# Designing a minibinder against a yeast dehydratase

The target is 4a-hydroxytetrahydrobiopterin dehydratase from Meyerozyma, possibly represented here by just one domain. The binding site lies mainly along helices near its C-terminus and the loop between them, with a small contribution from a loop much earlier in the chain.

Target sequence: MLRRFQRCLSTVSDIQKEVQALNIGLDKYRWSVSDSETDKDALVFDCKFKNFSKTWKFLNEVAILAHTMKHHPTITTTYNKVHLSLVTHDAGNKITYKDVKLASAITEKYMEEVREVQESTTKQVEDLLKTSRKQFSFTNADKMIDELLSLKNGKAKN

Starting binder, 65 residues: QSKAEKKQKEIKAELKSLLAKINAVLDELEELGENFNSGATQERIQSLMEEHAELEAEFDKVKNQ

The binder lays two helices, joined by a loop, across this site. They meet nonpolar target residues such as Val125, Leu129, Phe136 and Ile145, and charged ones such as Lys28, Arg133, Asp142 and Asp146.

Nothing here is measured: all structures and binding effects are computational predictions. Each candidate is made from, and compared with, the baseline, meaning the best design so far. Replacements are always in the binder.

## p.Ser38Thr

One would expect the p.Ser38Thr variant to bind about as tightly as the baseline. Either side chain at this loop position only grazes target Asp27, and threonine also brushes target Gln118. A few backbone hydrogen bonds appear elsewhere without evident benefit, and serine stays.

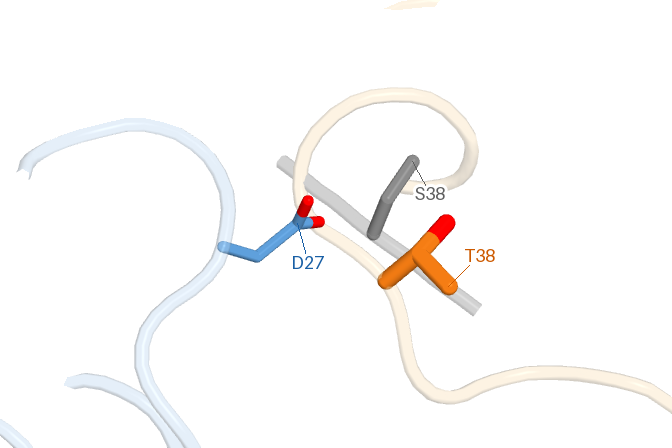
Close-up of p.Ser38Thr near target Asp27, with the old side chain gray, the new one orange and target residues blue. Each close-up shows one of several predicted models, with close polar atoms joined by dashes; a bond that most other predictions lack is treated as absent in the text.

## p.Lys12Leu

Introducing p.Lys12Leu is predicted to leave binding essentially as is. Leucine, in the first helix, still rests against target Ile145 but cannot form lysine's salt bridge to target Asp146. That bridge seems dispensable, or is offset by contacts gained elsewhere. Lysine stays.

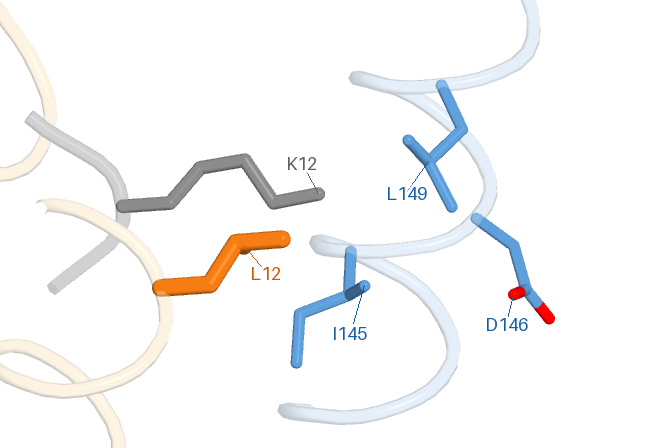
Position 12 with p.Lys12Leu, beside target Ile145, Asp146 and Leu149.

## p.Leu15Tyr, p.Phe36Tyr, p.His52Tyr and p.Glu56Thr

In predicted binding, this set roughly matches the baseline and is not kept. Binder Tyr15 additionally reaches target Leu148, while Tyr52 adds target Phe136 and preserves the hydrogen bond to target Ser132. Binder Thr56 loses its own bond to that serine, and Tyr36 leaves target Thr122. Gains and losses may cancel.

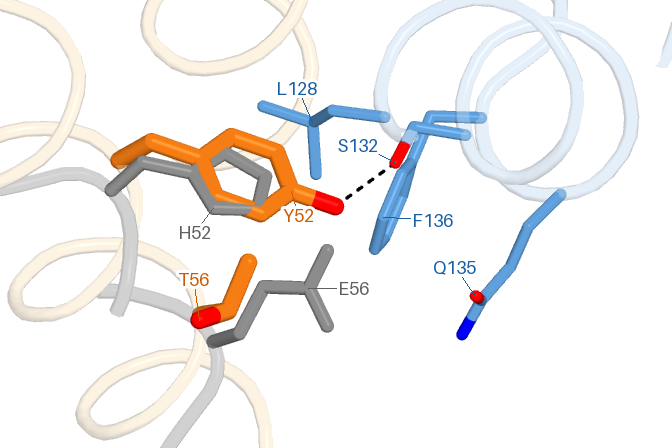
p.His52Tyr and p.Glu56Thr with target Leu128, Ser132 and Phe136.

## p.Leu19Ile, p.Gly33Ala and p.Glu56Pro

Built from the baseline, this candidate is predicted to be the stronger binder, and all three replacements carry forward. Binder residue 19 stays on target Ala141 but trades target Phe136 and Met144 for Phe138 and Ile145. Binder Ala33 supplies a methyl group against target Val125, where glycine had no stable contact.

Binder Pro56 still touches target Phe136 but gives up the hydrogen bond to target Ser132. Proline usually strains a helix, whereas alanine favors one. Better nonpolar fit is a plausible explanation, though no single replacement can claim it.

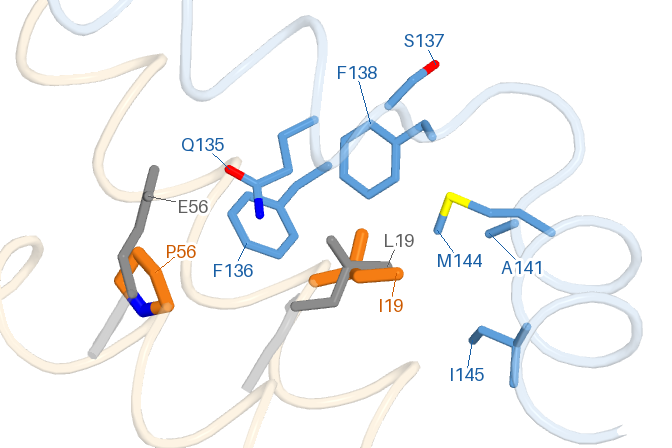
p.Leu19Ile and p.Glu56Pro around target Phe136, Phe138, Ala141 and Ile145.

## p.Gln8Tyr, p.Lys16Trp and p.Phe59Val

For this variant, the modelled interface binds much as before, so the baseline stands. Binder Tyr8 exchanges a hydrogen bond to target Asn153 for contact with Leu149. Binder Trp16 spreads onto target Phe138 and Ala141 but forfeits the Asp142 salt bridge, and the smaller Val59 no longer reaches target Leu148.

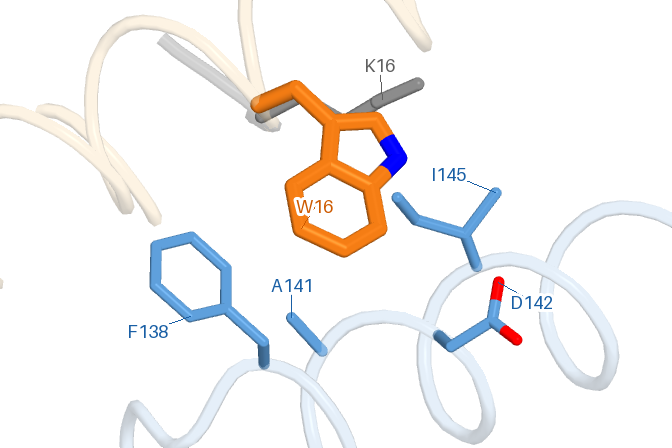
p.Lys16Trp beside target Phe138, Ala141, Asp142 and Ile145.

## p.Lys12Arg

Predicted binding with p.Lys12Arg is likely equal to the baseline's, and lysine remains. Arginine lies against target Ile145 and Leu149, without the salt bridge to target Asp146. Conserving a charge does not guarantee conserving its partner.

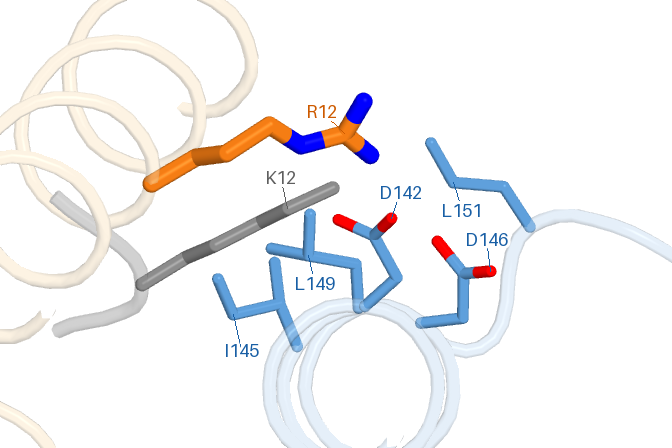
p.Lys12Arg near target Asp142, Ile145, Asp146 and Leu149.

## p.Leu15Met, p.Ile22Leu, p.Asp27Tyr and p.Phe36Gln

One would expect this candidate to bind about as well as the baseline, which is retained. Binder Met15 and Leu22 preserve contacts with target Ile145 and Phe136, respectively. Binder Tyr27 drops the salt bridge to target Arg133, while Gln36 adds hydrogen bonds to target Gln118 and Thr122, perhaps in compensation.

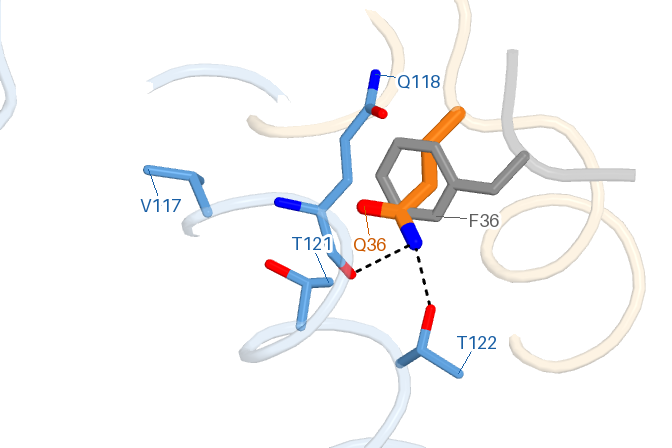
p.Phe36Gln among target Gln118, Thr121 and Thr122.

## p.Ile19Leu, p.Leu29Glu and p.Gln42Met

Together these replacements are predicted to weaken binding greatly and are discarded. The binder shifts on the target. Its Glu29 puts a charge against nonpolar target Leu129, and its Met42 cannot maintain glutamine's hydrogen bond to target Thr121. Binder Leu19 touches more residues than isoleucine does, but Leu26 and Ala33 lose hydrophobic contacts. The charge and the missing bond are reasonable suspects, neither tested alone.

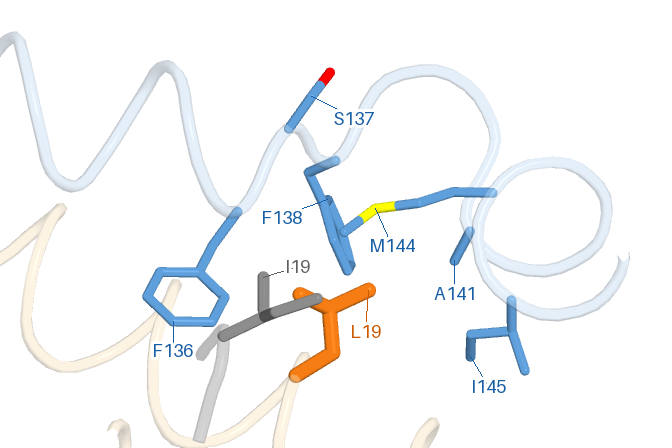
p.Ile19Leu against target Phe136, Phe138, Ala141, Met144 and Ile145.

## p.Gly39Ser

In predicted binding, p.Gly39Ser outperforms the baseline and takes its place. Glycine, early in the second helix, bonds to target Asp27 only through its backbone. Serine keeps that hydrogen bond, adds another through its side chain and touches target Lys28. This lone replacement earns the credit, probably because a small hydroxyl group suits the neighboring carboxylate.

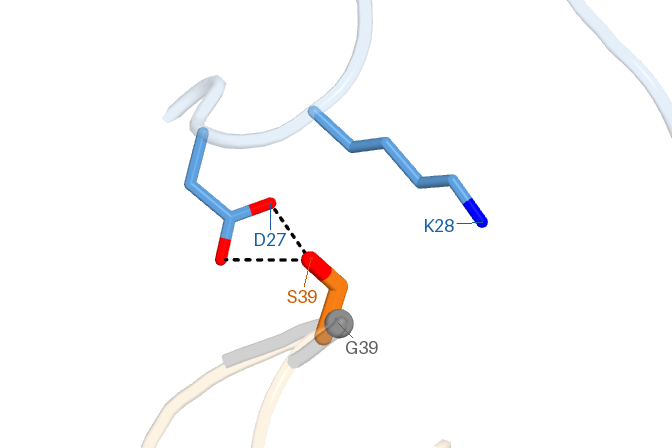
p.Gly39Ser next to target Asp27 and Lys28.

## p.Ile19Val, p.Glu30Tyr, p.Phe36Arg and p.Phe59Met

Made from the new baseline, this variant is predicted to be a far weaker binder and is dropped. The shorter binder Val19 touches target Phe136 instead of Ala141 and Ile145. Binder Tyr30 loses the salt bridge to target Arg133, and Met59 loses target Leu148. Binder Arg36 moves from target Gln118 and Thr121 to hydrogen-bond with Thr122, apparently too little to offset the losses.

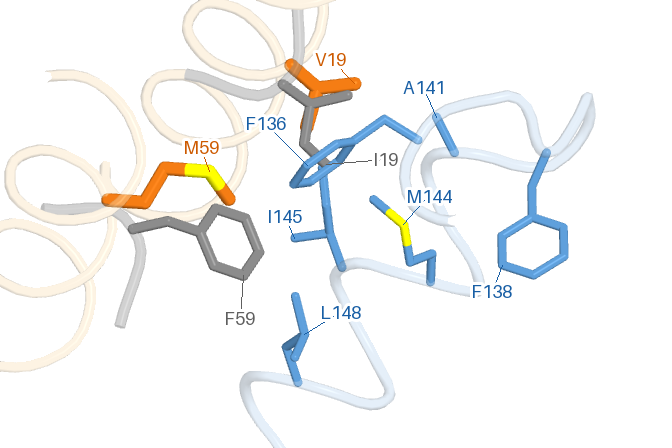
p.Ile19Val and p.Phe59Met with target Phe136, Ala141, Ile145 and Leu148.

## p.Ile19Phe, p.Glu30Ile, p.Phe36Tyr and p.Met49Asn

Here the modelled interface binds far worse, and the baseline holds. The binder cannot be placed reliably, so its new contacts are unknown. Phenylalanine might crowd the space by target Ala141, isoleucine cannot pair with target Arg133, and asparagine may suit target Leu128 poorly.

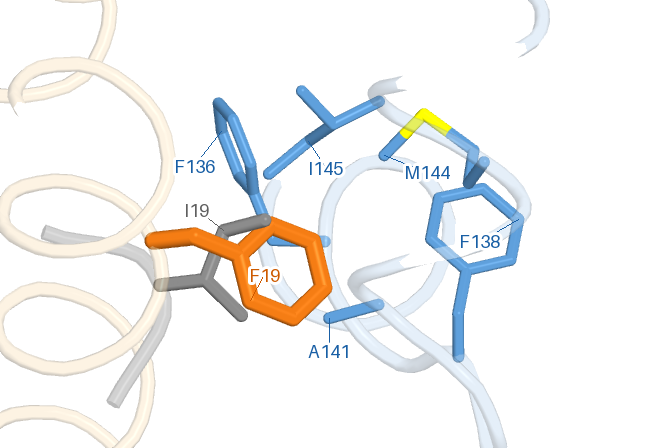
p.Ile19Phe with target Phe136, Ala141 and Ile145.

## p.Gln8Glu

Computed binding for p.Gln8Glu is likely on a par with the baseline's, and glutamine stays. It only skims target Leu149 and Asn153, and glutamate skims just Leu149. This peripheral position seems to tolerate a charge.

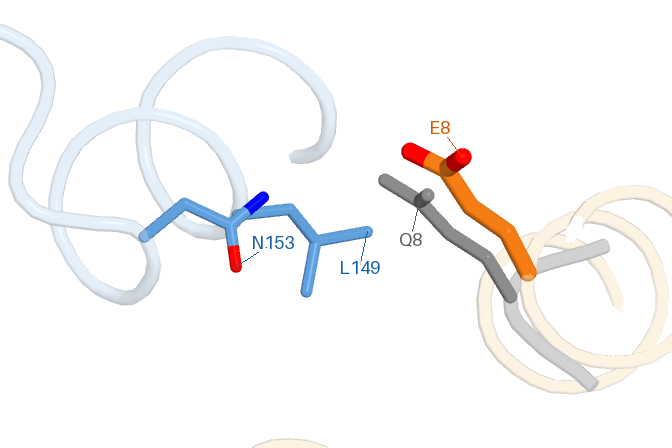
p.Gln8Glu near target Leu149 and Asn153.

## p.Ser39His, p.Met49Tyr, p.His52Thr and p.Phe59Ile

One would expect this candidate to bind much more weakly, and it is set aside. Binder His39 keeps only the backbone hydrogen bond to target Asp27. Binder Thr52 loses the bond to target Ser132, Ile59 falls short of target Leu148, and Tyr49 retains methionine's partners. Several attachments along the second helix loosen at once, which may explain the large drop.

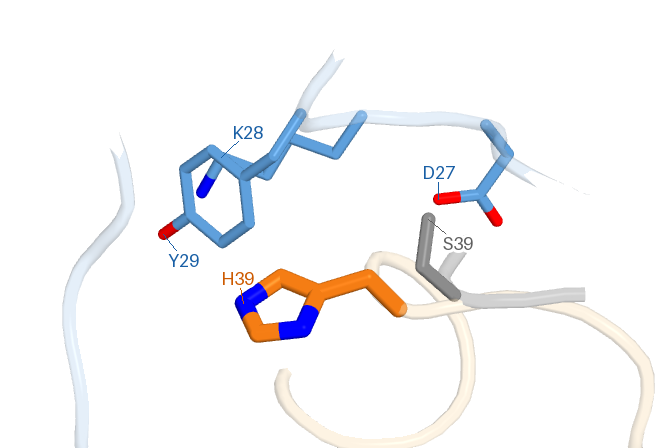
p.Ser39His beside target Asp27, Lys28 and Tyr29.

## p.Lys12Ile, p.Leu26Ile, p.Phe36Tyr and p.Ser39Gly

These replacements are predicted to weaken binding, and none is kept. Binder Ile12 trades the target Asp146 salt bridge for contact with Leu149, Ile26 loses target Leu128, and Tyr36 keeps phenylalanine's partners. Binder Gly39 no longer hydrogen-bonds to target Asp27. Undoing the earlier serine gain probably contributes.

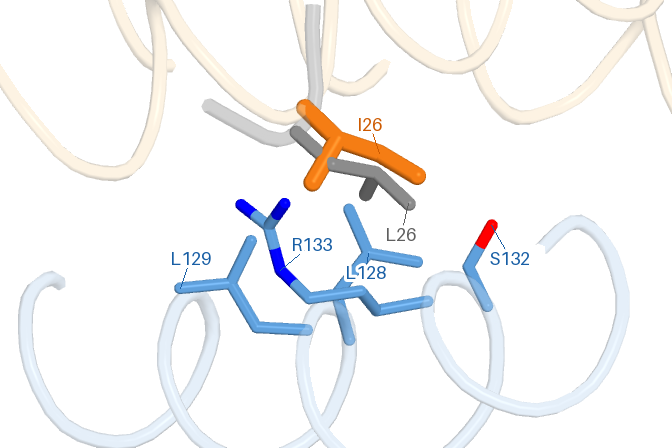
p.Leu26Ile against target Leu128, Leu129, Ser132 and Arg133.

## p.Lys12Glu, p.Leu15Val, p.Ala20Gln and p.Asn23Arg

In predicted binding, this set about equals the baseline, which continues. Binder Glu12 and Val15 still touch target Ile145, though positions 12 and 16 lose their salt bridges. Binder Gln20 and Arg23 reach target Phe138. The arginine keeps a hydrogen bond to the backbone of target Phe136 and adds one to that of Arg133, but brings two positive charges together.

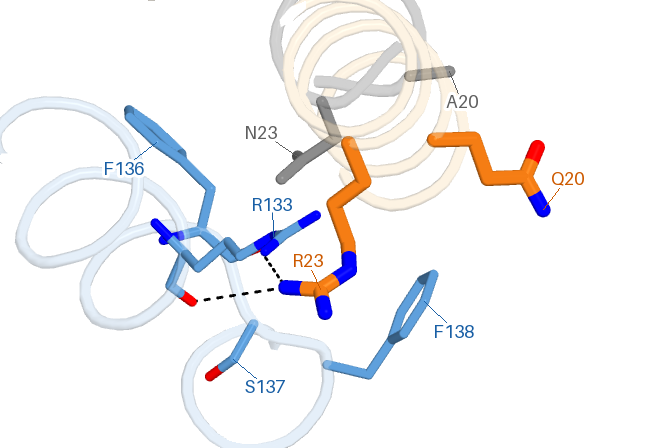
p.Asn23Arg and p.Ala20Gln with target Arg133, Phe136 and Phe138.

## p.Lys12Arg, p.Ala20Phe, p.Ala24Ile and p.Phe36Leu

Derived from the baseline, this variant is predicted to be the stronger binder, and all four replacements carry forward. Binder Arg12 now pairs with both target Asp142 and Asp146. Binder Phe20 meets target Phe138, which alanine does not reach, and Ile19 gains target Phe136. Binder Leu36 preserves the loop's contacts, while Ile24 has no lasting partner.

Since p.Lys12Arg alone made no clear difference, any benefit from it seems to depend on context. The new aromatic contact is another possible contributor.

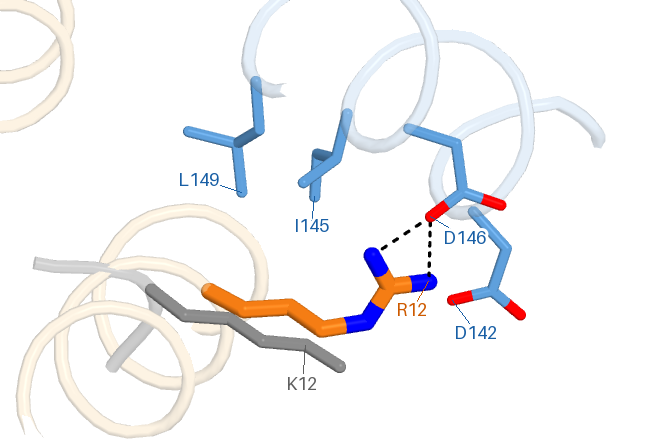
p.Lys12Arg with target Asp142, Ile145 and Asp146.

## p.Asn23Tyr, p.Leu26Ala, p.Glu43Arg and p.His52Lys

For this variant, predicted binding is far worse, with no trustworthy placement, so the baseline remains. Alanine removes most of a side chain that touches target Leu128, Leu129, Ser132 and Arg133. Arginine puts a positive charge where glutamate pairs with target Lys28. The hydrogen bonds from binder positions 23 and 52 are also at risk, and these causes cannot be separated.

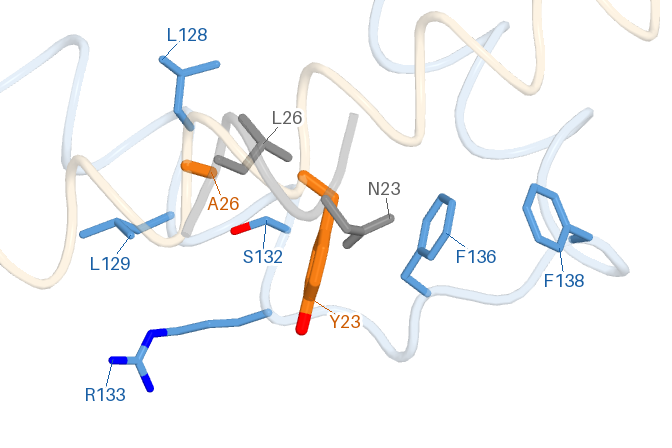
p.Leu26Ala and p.Asn23Tyr with target Leu129, Arg133 and Phe136.

## p.Lys16His, p.Ile22Val and p.Asn37Ser

This candidate's computed binding is likely level with the baseline's, and it is not adopted. Binder His16 substitutes a hydrogen bond for the salt bridge to target Asp142 and also touches Ala141. Binder Val22 still reaches target Phe136, and Ser37, like asparagine, only brushes target Gln118.

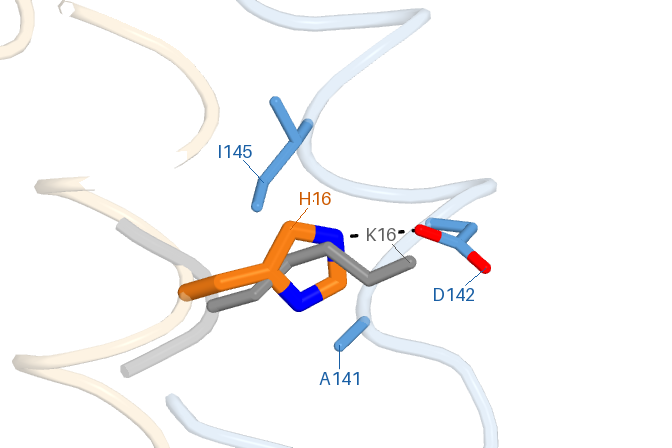
p.Lys16His beside target Ala141, Asp142 and Ile145.

## p.Asn23Ile, p.Gln42Ile and p.His52Met

One would expect this variant to bind far more weakly, and it is not kept. Binder positions 23, 42 and 52 lose their hydrogen bonds to the target's Phe136 backbone, Thr121 and Ser132, respectively. All three new side chains touch the target, but nonpolar contact apparently cannot replace these bonds collectively.

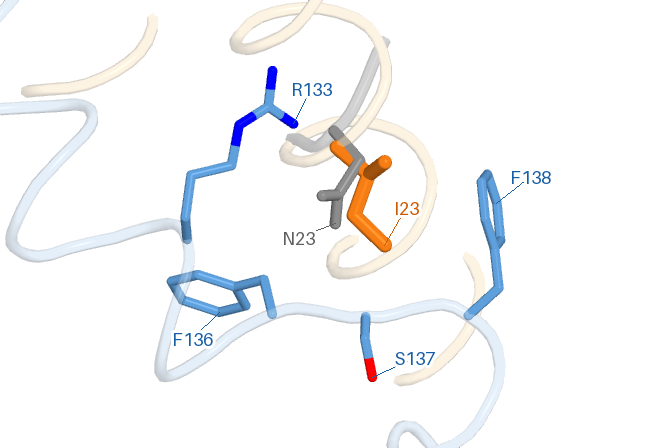
p.Asn23Ile beside target Phe136, Ser137 and Phe138.

## The final design

The best design carries p.Lys12Arg, p.Leu19Ile, p.Ala20Phe, p.Ala24Ile, p.Gly33Ala, p.Phe36Leu, p.Gly39Ser and p.Glu56Pro. It is predicted to bind far better than the starting binder, with a confidently modelled interface.

Final sequence: QSKAEKKQKEIRAELKSLIFKINIVLDELEELAENLNSSATQERIQSLMEEHAELPAEFDKVKNQ

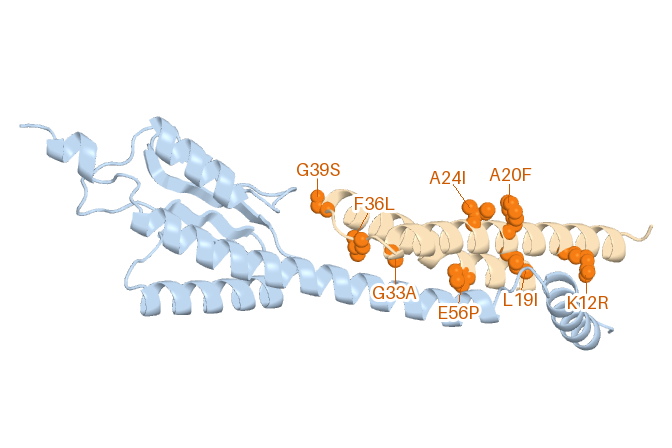
The whole final complex, with the target pale blue, the binder pale orange and side chains that differ from the start as orange spheres.

## What the predictions favor

The predictions favor a hydrophobic center: binder Ile19 among target Phe136, Phe138, Ala141 and Ile145, Phe20 on target Phe138, and Leu26 on target Leu128 and Leu129. Binder Leu29 and Ala33 cover target Val125, while Phe59 spans target Phe136 and Leu148.

Around this center they favor hydrogen-bonding side chains. Binder Ser39, facing target Asp27, is the only improvement shown in isolation. Binder Asn23, Gln42 and His52 bond to the target's Phe136 backbone, Thr121 and Ser132, and neutral candidates show that arginine at 23 or tyrosine at 52 can serve too. Acidic binder residues 30 and 43 complement target Arg133 and Lys28. Positive charge at binder positions 12 and 16 suits the target's aspartates but appears optional, and positions 8, 15, 22 and 38 are tolerant.

The predictions argue against shrinking binder residue 26, charging 29, removing the acids at 30 or 43, moving away from isoleucine at 19, or exchanging hydrogen bonds at 23, 42 and 52 for nonpolar contact. These warnings all come from combined replacements, so each individual cost remains uncertain.